User: The target is the cytochrome c subunit of 4-cresol dehydrogenase from Pseudomonas putida: DSQWGSGKNLYDKVCGHCHKPEVGVGPVLEGRGLPEAYIKDIVRNGFRAMPAFPASYVDDESLTQVAEYLSSLPAPAAQP

The starting design is an 84-residue minibinder: NELYDEALEMVKKGGSKHEHGYISKKTAKRMVRRMLKAFKNESIMVSIKRRLLRLIDNTDDPELIERIKQIMIYAIVIYSLRNQ

A model of the two together, with the target as the first chain:
């Protein structure tokens, strides 16, 4: 069992508060084919304005699931 | 506010130092409002939103504004973890 239960739930409850296009604070993540290892690296170490998240907040299995979930979604139709 | 204090401690331990770009007070307040919109019915998160907006109004220090953003991010994940 993963800490967040599914990639969709982790995205909806945590990542999306910055990364959903309607929020517009973080870069859009869906449909970009971001590799699982890249996602785990950024989440664990932080990058620019995105702070690091320890495993107690987001476990590795949930990150695997969110990477799969994001890759399953279509890319946004257009970018500004 | 216990949640705010926990988020602040995480900023001290884990914030990325790569991003030191200046953002305006107007931009910072927009980010706070957009990111916390989903929590409008959650009193502890509304309290944190109000506190962060006041801090932004009372500072011109771009480093403090960046820390305010990080506090908000950690508060979101801590709240969501506790209230799944």
């Amino acid at each position: 069992d993963s800490q967040w239960g599914s990639g969709k739930n982790l995205y909806d409850k945590v990542c999306g508060h910055c990364h959903k296009p309607e929020v517009g604070v973080g870069p859009v993540l869906e449909g970009r084919g971001l590799p699982e290892a890249y996602i785990k690296d950024i989440v664990r170490n932080g990058f620019r304005a995105m702070p690091a998240f320890p495993a107690s907040y987001v476990d590795d299995e949930s990150l695997t699931q969110v990477a799969e979930y994001l890759s399953s979604l279509p890319a946004p139709a257009a970018q500004p | 506010n216990e949640l705010y204090d926990e988020a602040l401690e995480m900023v001290k331990k884990g914030g990325s130092k790569h991003e030191h770009g200046y953002i305006s007070k107007k931009t910072a307040k927009r980010m706070v409002r957009r990111m916390l919109k989903a929590f409008k019915n959650e009193s502890i998160m509304v309290s944190i939103k109000r506190r962060l907006l006041r801090l932004i109004d009372n500072t011109d220090d771009p480093e403090l504004i960046e820390r305010i953003k990080q506090i908000m991010i950690y508060a979101i994940v801590i709240y969501s973890l506790r209230n799944q």

How does it sit?

Model: Every structure and binding outcome here is computed, not measured. The binder's fourth helix lies across target W4, K13, V14, H17, P51, F53 and Y57. Its second helix covers target C18, V23 and V25, while binder M10 meets target P54 and Y57.

User: What does F39T/I76Y/V77L do to the binder?

Model: F39 and I76 rest against target H17, and V77 against target V14, F53 and Y57. Predicted binding is far weaker, with no reliable pose. Reshaping these hydrophobic contacts together may spoil the fit.

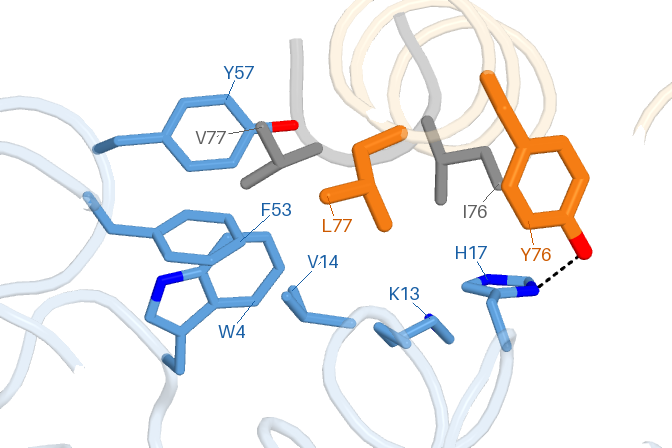
V77L and I76Y near target V14, H17 and F53, with old side chains gray, new ones orange and target residues blue. Throughout, dashed lines are the polar contacts of just the one model drawn; the description keeps to bonds found in a majority of the models.

User: And H18Y/M31R/V32I/R51E?

Model: H18 grazes target R48 and M31 touches target V25; V32 and R51 have no steady partner. The mutant probably comes out behind in the prediction. Its placement is uncertain, so contacts cannot explain why.

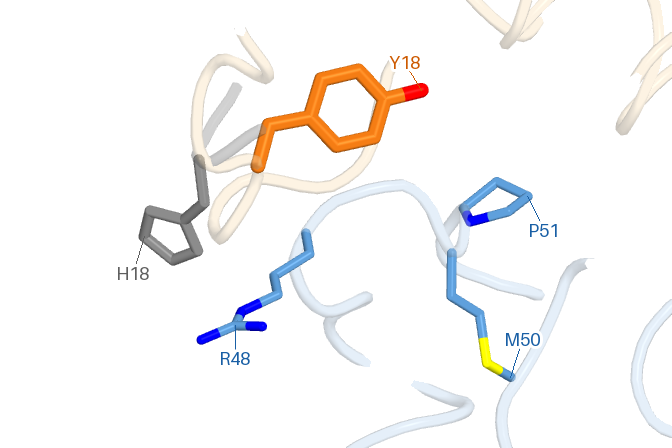
H18Y near target R48, M50 and P51.

User: What about G14H/M35N/I73Y/S80Y?

Model: G14 brushes target A52, M35 covers target C18 and V25, and I73 meets target C18, P51 and F53. S80 touches target W4 and hydrogen-bonds to the target K13 backbone. Predicted binding is greatly reduced, and no clear pose emerges. The tyrosines may crowd the interface while asparagine removes nonpolar surface.

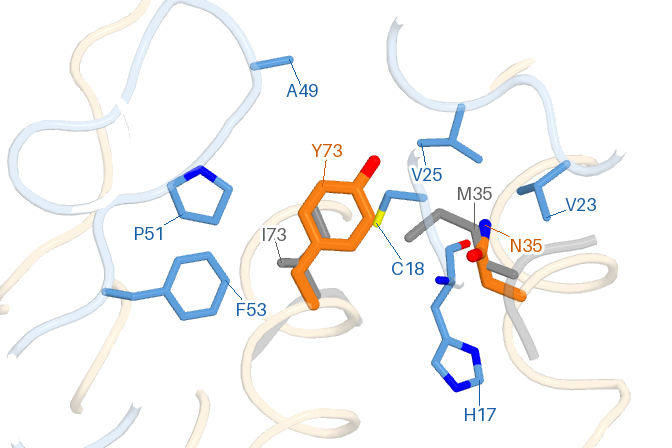
I73Y and M35N near target C18, V25, P51 and F53.

User: How does G15Y/S16E/H18Y/I78F fare?

Model: G15 and H18 skim target P51 and R48 respectively, S16 hydrogen-bonds to that arginine's backbone, and I78 leans on target Y57. The mutations are predicted to impair binding severely, leaving the pose unresolved. The bulkier loop may not fit.

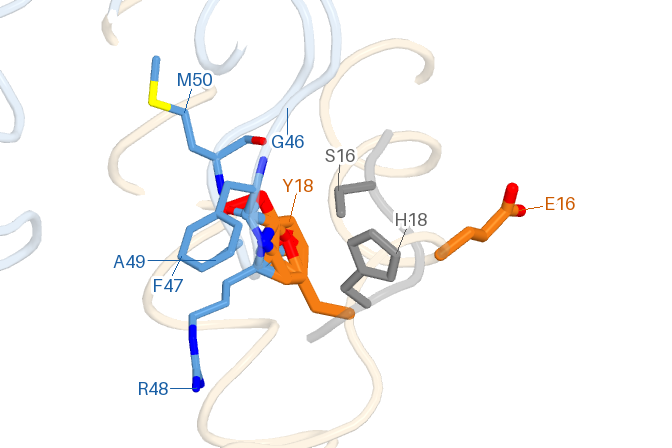
H18Y and S16E near target F47, R48 and A49.

User: And E6L/E19M/I73H/L81I?

Model: E6 and E19 lightly touch target Y57 and R48 respectively. I73 sits on the patch around target P51, and L81 on target Q3, W4 and Y57. This mutant is far inferior by the score and lacks a dependable pose. Polar histidine may suit that nonpolar patch poorly.

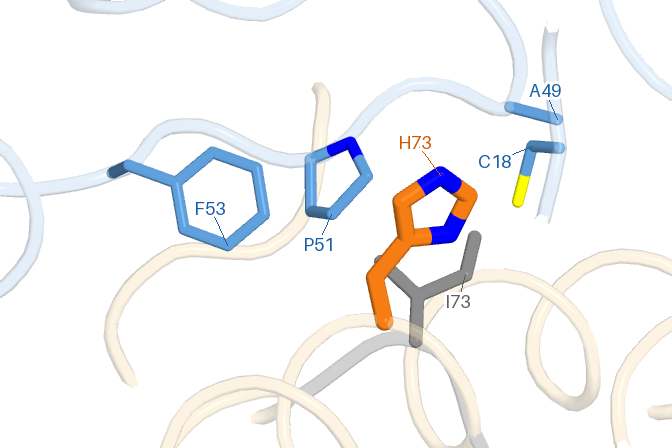
I73H near target C18, P51 and F53.

User: What happens with S16F/M35S/V77L?

Model: S16 bonds to the target R48 backbone, M35 covers target C18 and V25, and V77 meets target V14, F53 and Y57. Predicted binding is probably weaker. The pose shifts: F16 has no steady contact, S35 bonds to the target H17 backbone, and L77 misses target F53. The new bond may not repay the lost packing.

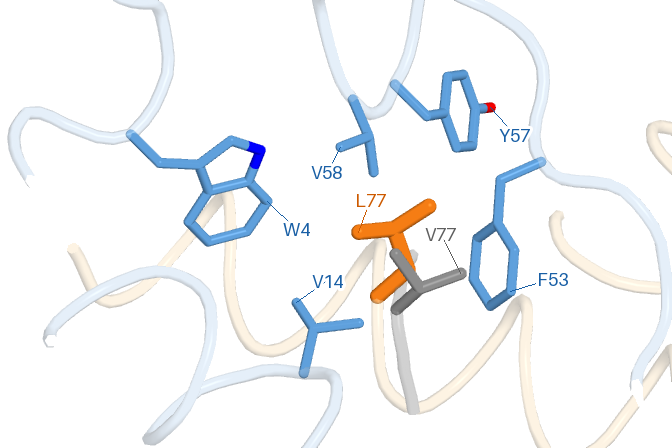
V77L near target V14, F53 and Y57.

User: And R34W/M35F/Y74F?

Model: R34 bonds to the target V23 backbone, beside M35 on target C18 and V25. Y74 touches target P51 and Y57 and bonds to the target A52 backbone. The mutant comes out far behind in the prediction, without a settled pose. Losing both side-chain hydrogen bond donors is a plausible cause.

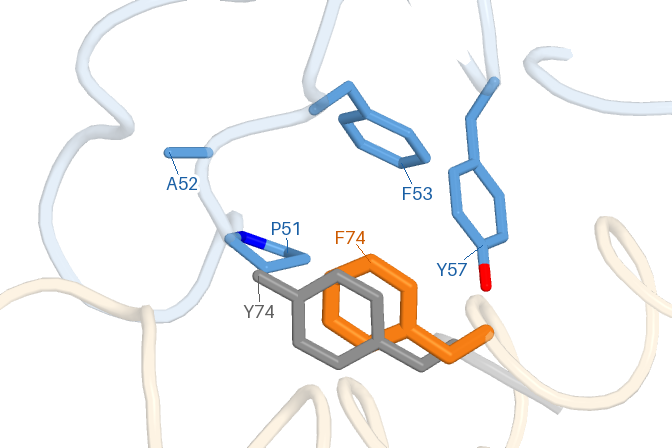
Y74F near target P51, A52 and Y57.

User: What about E9S/S16I/M31E/I73K?

Model: E9 has no steady partner; S16 bonds to target R48, M31 touches target V25, and I73 meets target C18, P51 and F53. Predicted binding is reduced. I16 and K73 touch target P51, K73 bonds to the target A49 backbone, and binder E6 bonds to target Y57, but E31 hardly reaches target V25. Trading hydrophobic packing for charges likely outweighs the gains.

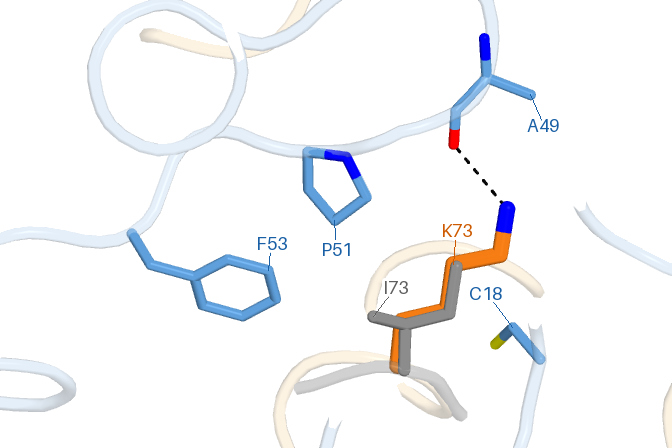
I73K near target C18, A49, P51 and F53.

User: And S16K/E19R/E66A/I78N?

Model: S16 bonds to target R48, which E19 grazes; E66 brushes target A49, and I78 touches target Y57. The set is predicted to impair binding, and the pose is uncertain. Added positive charge may repel target R48.

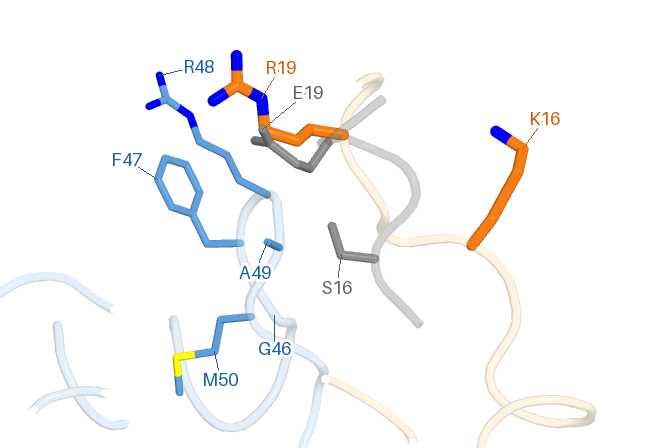
E19R and S16K near target F47, R48 and A49.

User: How does G14N/R67K/L81K fare?

Model: G14 brushes target A52, R67 has no steady partner, and L81 lies against target Q3, W4 and Y57. Predicted binding is stronger, so this becomes the parent for further mutations. N14 reaches target P54, K67 stays free, and K81 keeps leucine's partners, plausibly through its long hydrocarbon stem. Target Y57 gains a hydrogen bond from binder E6 but loses contact with binder Y74. The new contacts may help, though no mutation is isolated.

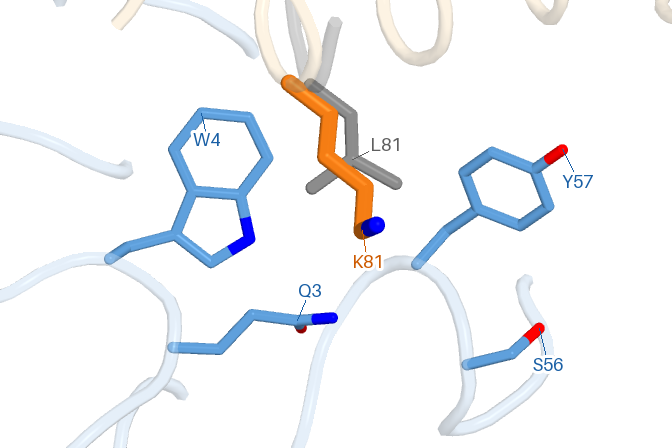
L81K near target Q3, W4 and Y57.

User: What about H18Y/M31R/N41G?

Model: In this parent H18 rests on target R48 and M31 on target V25, while N41 has no steady partner. The mutant is inferior by the score. R31 keeps target V25 and binder E19 gains a salt bridge with target R48, but Y18 disengages and binder V77 loses target Y57. Those losses may dominate.

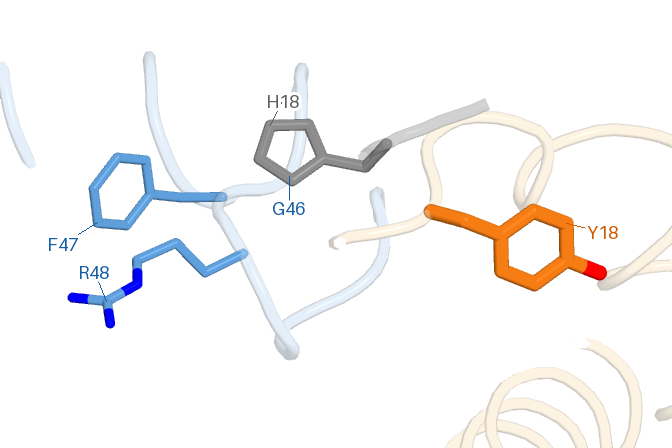
H18Y near target G46, F47 and R48.

User: And F39Y/K69L/Y74S/K81A?

Model: F39 touches target H17, K69 grazes target A49, Y74 engages target P51 and A52, and K81 spans target Q3, W4 and Y57. Predicted binding is much weaker, with no trustworthy pose. Shortening positions 74 and 81 likely removes useful packing.

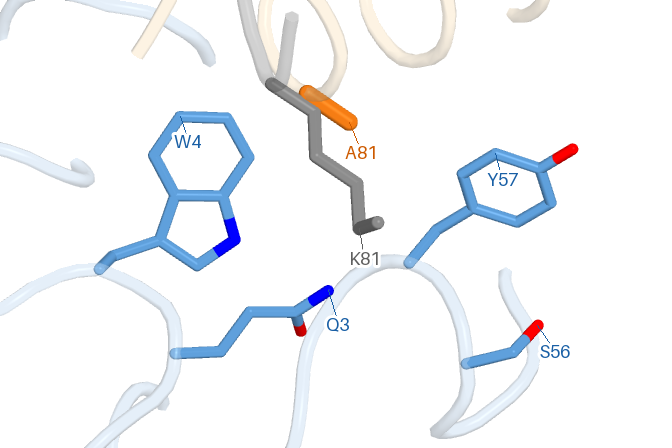
K81A near target Q3, W4 and Y57.

User: What does E6L/I23M/K69L/S80N do?

Model: E6 bonds to target Y57, I23 has no steady partner, K69 grazes target A49, and S80 engages target W4 and K13. Predicted binding is essentially unchanged, so the parent stays. N80 preserves serine's contacts, L69 rests on target A49, and binder N14 and S16 gain bonds to the target backbone. Losses at binder positions 6, 81 and 84 may cancel these gains.

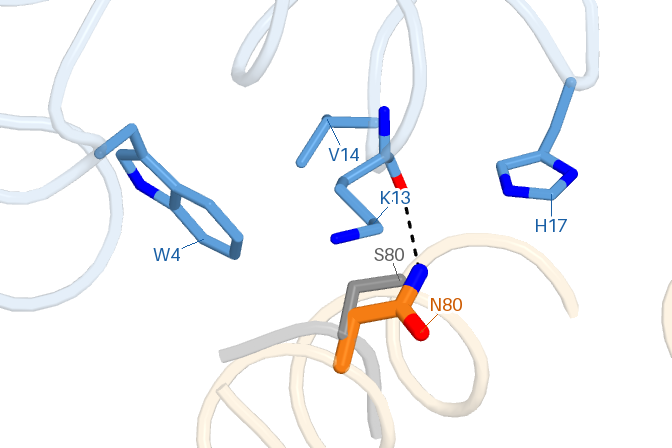
S80N near target W4 and K13.

User: And E6I/V77F/K81T/Q84R?

Model: E6, V77 and K81 all meet target Y57. V77 also touches target V14 and F53, K81 and Q84 share target Q3 and W4, and Q84 bonds to target N9. The mutant comes out behind in the prediction. F77 adds target V58, but the bonds to target Y57 and N9 vanish, and binder I73 and I78 lose target F53 and Y57 respectively. The larger ring may lift its neighbors away.

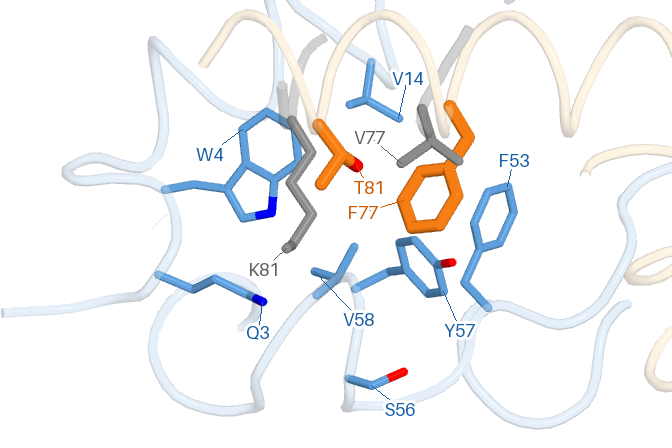
V77F and K81T near target W4, F53, Y57 and V58.

User: What about E2D/M35S/F39Y/S80I?

Model: E2 has no steady partner, M35 covers target H17, C18 and V25, F39 shares that histidine, and S80 bonds to target K13. Predicted binding is sharply reduced, and the binder cannot be placed reliably. Serine may underfill position 35, and isoleucine's side chain cannot hydrogen-bond.

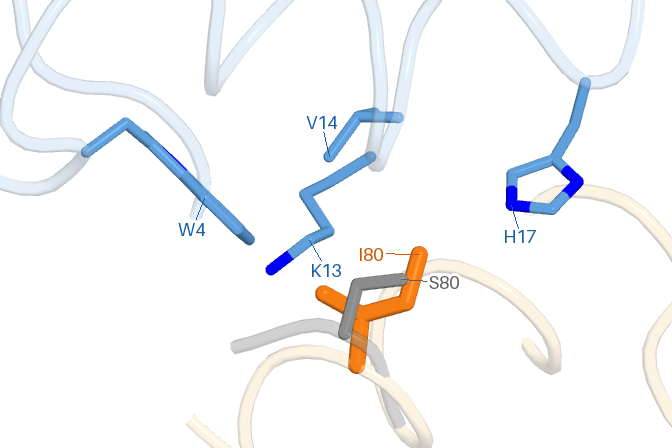
S80I near target W4, K13 and H17.

User: And H18Y/M31R/V32I/A38G?

Model: H18 rests on target R48 and M31 on target V25; V32 has no steady partner, and A38 skims target H17. This combination is predicted to improve binding and becomes the parent. Y18 only grazes target R48 and A49, R31 keeps target V25, I32 and G38 make no steady contact, and binder R34 loses its bond to target V23. These contacts do not explain the gain. H18Y/M31R also appears in mutants that trail, so context seems to matter.

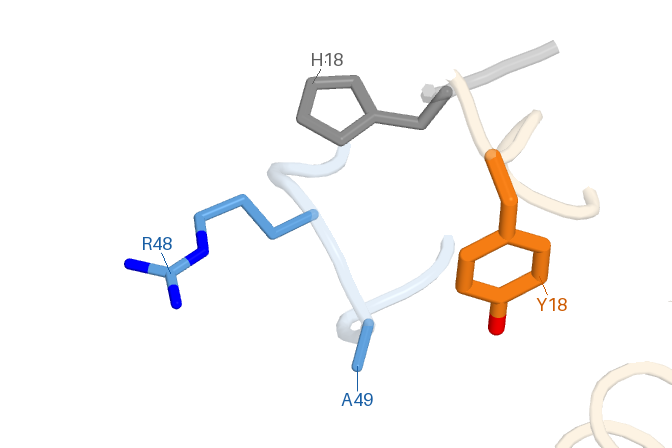
H18Y near target R48 and A49, with the old binder laid onto the new pose.

User: How does V11A/E19Q/E63L/Q70R fare?

Model: Only Q70 has a steady contact, with target P51. The mutant comes out ahead in the prediction and is carried forward. R70 keeps that contact, Q19 brushes target R48, and A11 and L63 stay free. Binder G15 and S16 gain bonds to the backbones of target A52 and F47 respectively, and S16 also touches target G46. A better-seated loop may explain the result, though no single mutation can be credited.

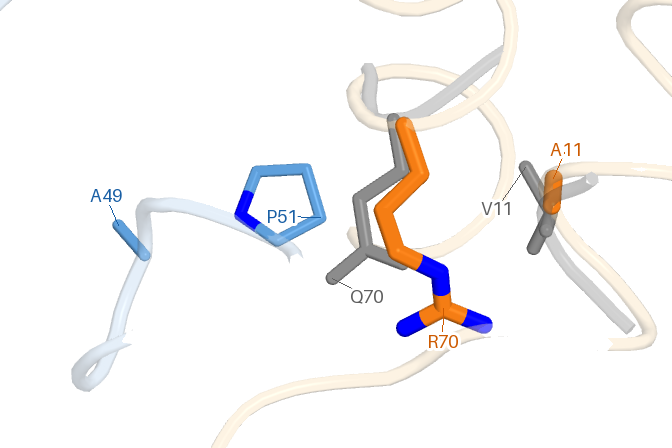
Q70R and V11A, with target A49 and P51.

User: Which design is best overall?

Model: The one combining G14N/R67K/L81K, H18Y/M31R/V32I/A38G and V11A/E19Q/E63L/Q70R. Its predicted binding is far stronger than the starting design's, and its interface is confidently modelled.

Its sequence is: NELYDEALEMAKKNGSKYQHGYISKKTAKRRIRRMLKGFKNESIMVSIKRRLLRLIDNTDDPLLIEKIKRIMIYAIVIYSKRNQ

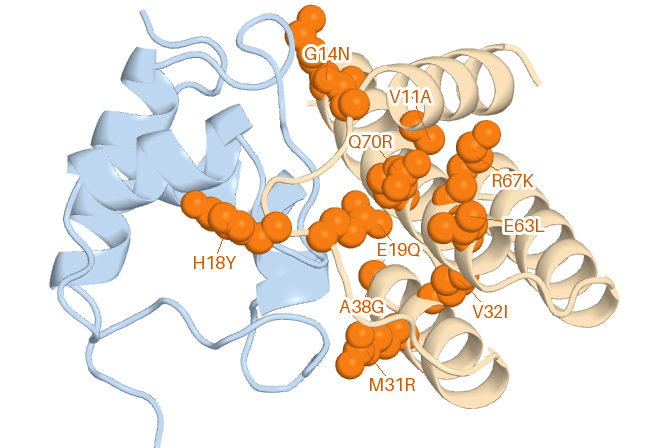
The final complex, with the target pale blue, the binder pale orange and side chains that differ from the start as orange spheres.

User: What does this target want from a binder?

Model: The predictions favor a hydrophobic center: binder M35 on target C18 and V25, binder F39 and I76 on target H17, and binder I73, V77 and I78 across target V14, P51, F53 and Y57.

Around it, they favor hydrogen bonds to the target backbone. Binder Y74 supplies one to target A52, serine or asparagine at binder position 80 reaches target K13, and small, polar binder S16 fits against target F47, R48 and M50. A long side chain at binder position 81, lysine or leucine, covers target Q3, W4 and Y57.

Because the mutations come in groups, lessons about single positions are inferences. Still, the predictions argue against replacing binder S16, M35, F39 or Y74, putting polar or aromatic residues at 73, enlarging 77, shortening 81, or placing tyrosine or isoleucine at 80.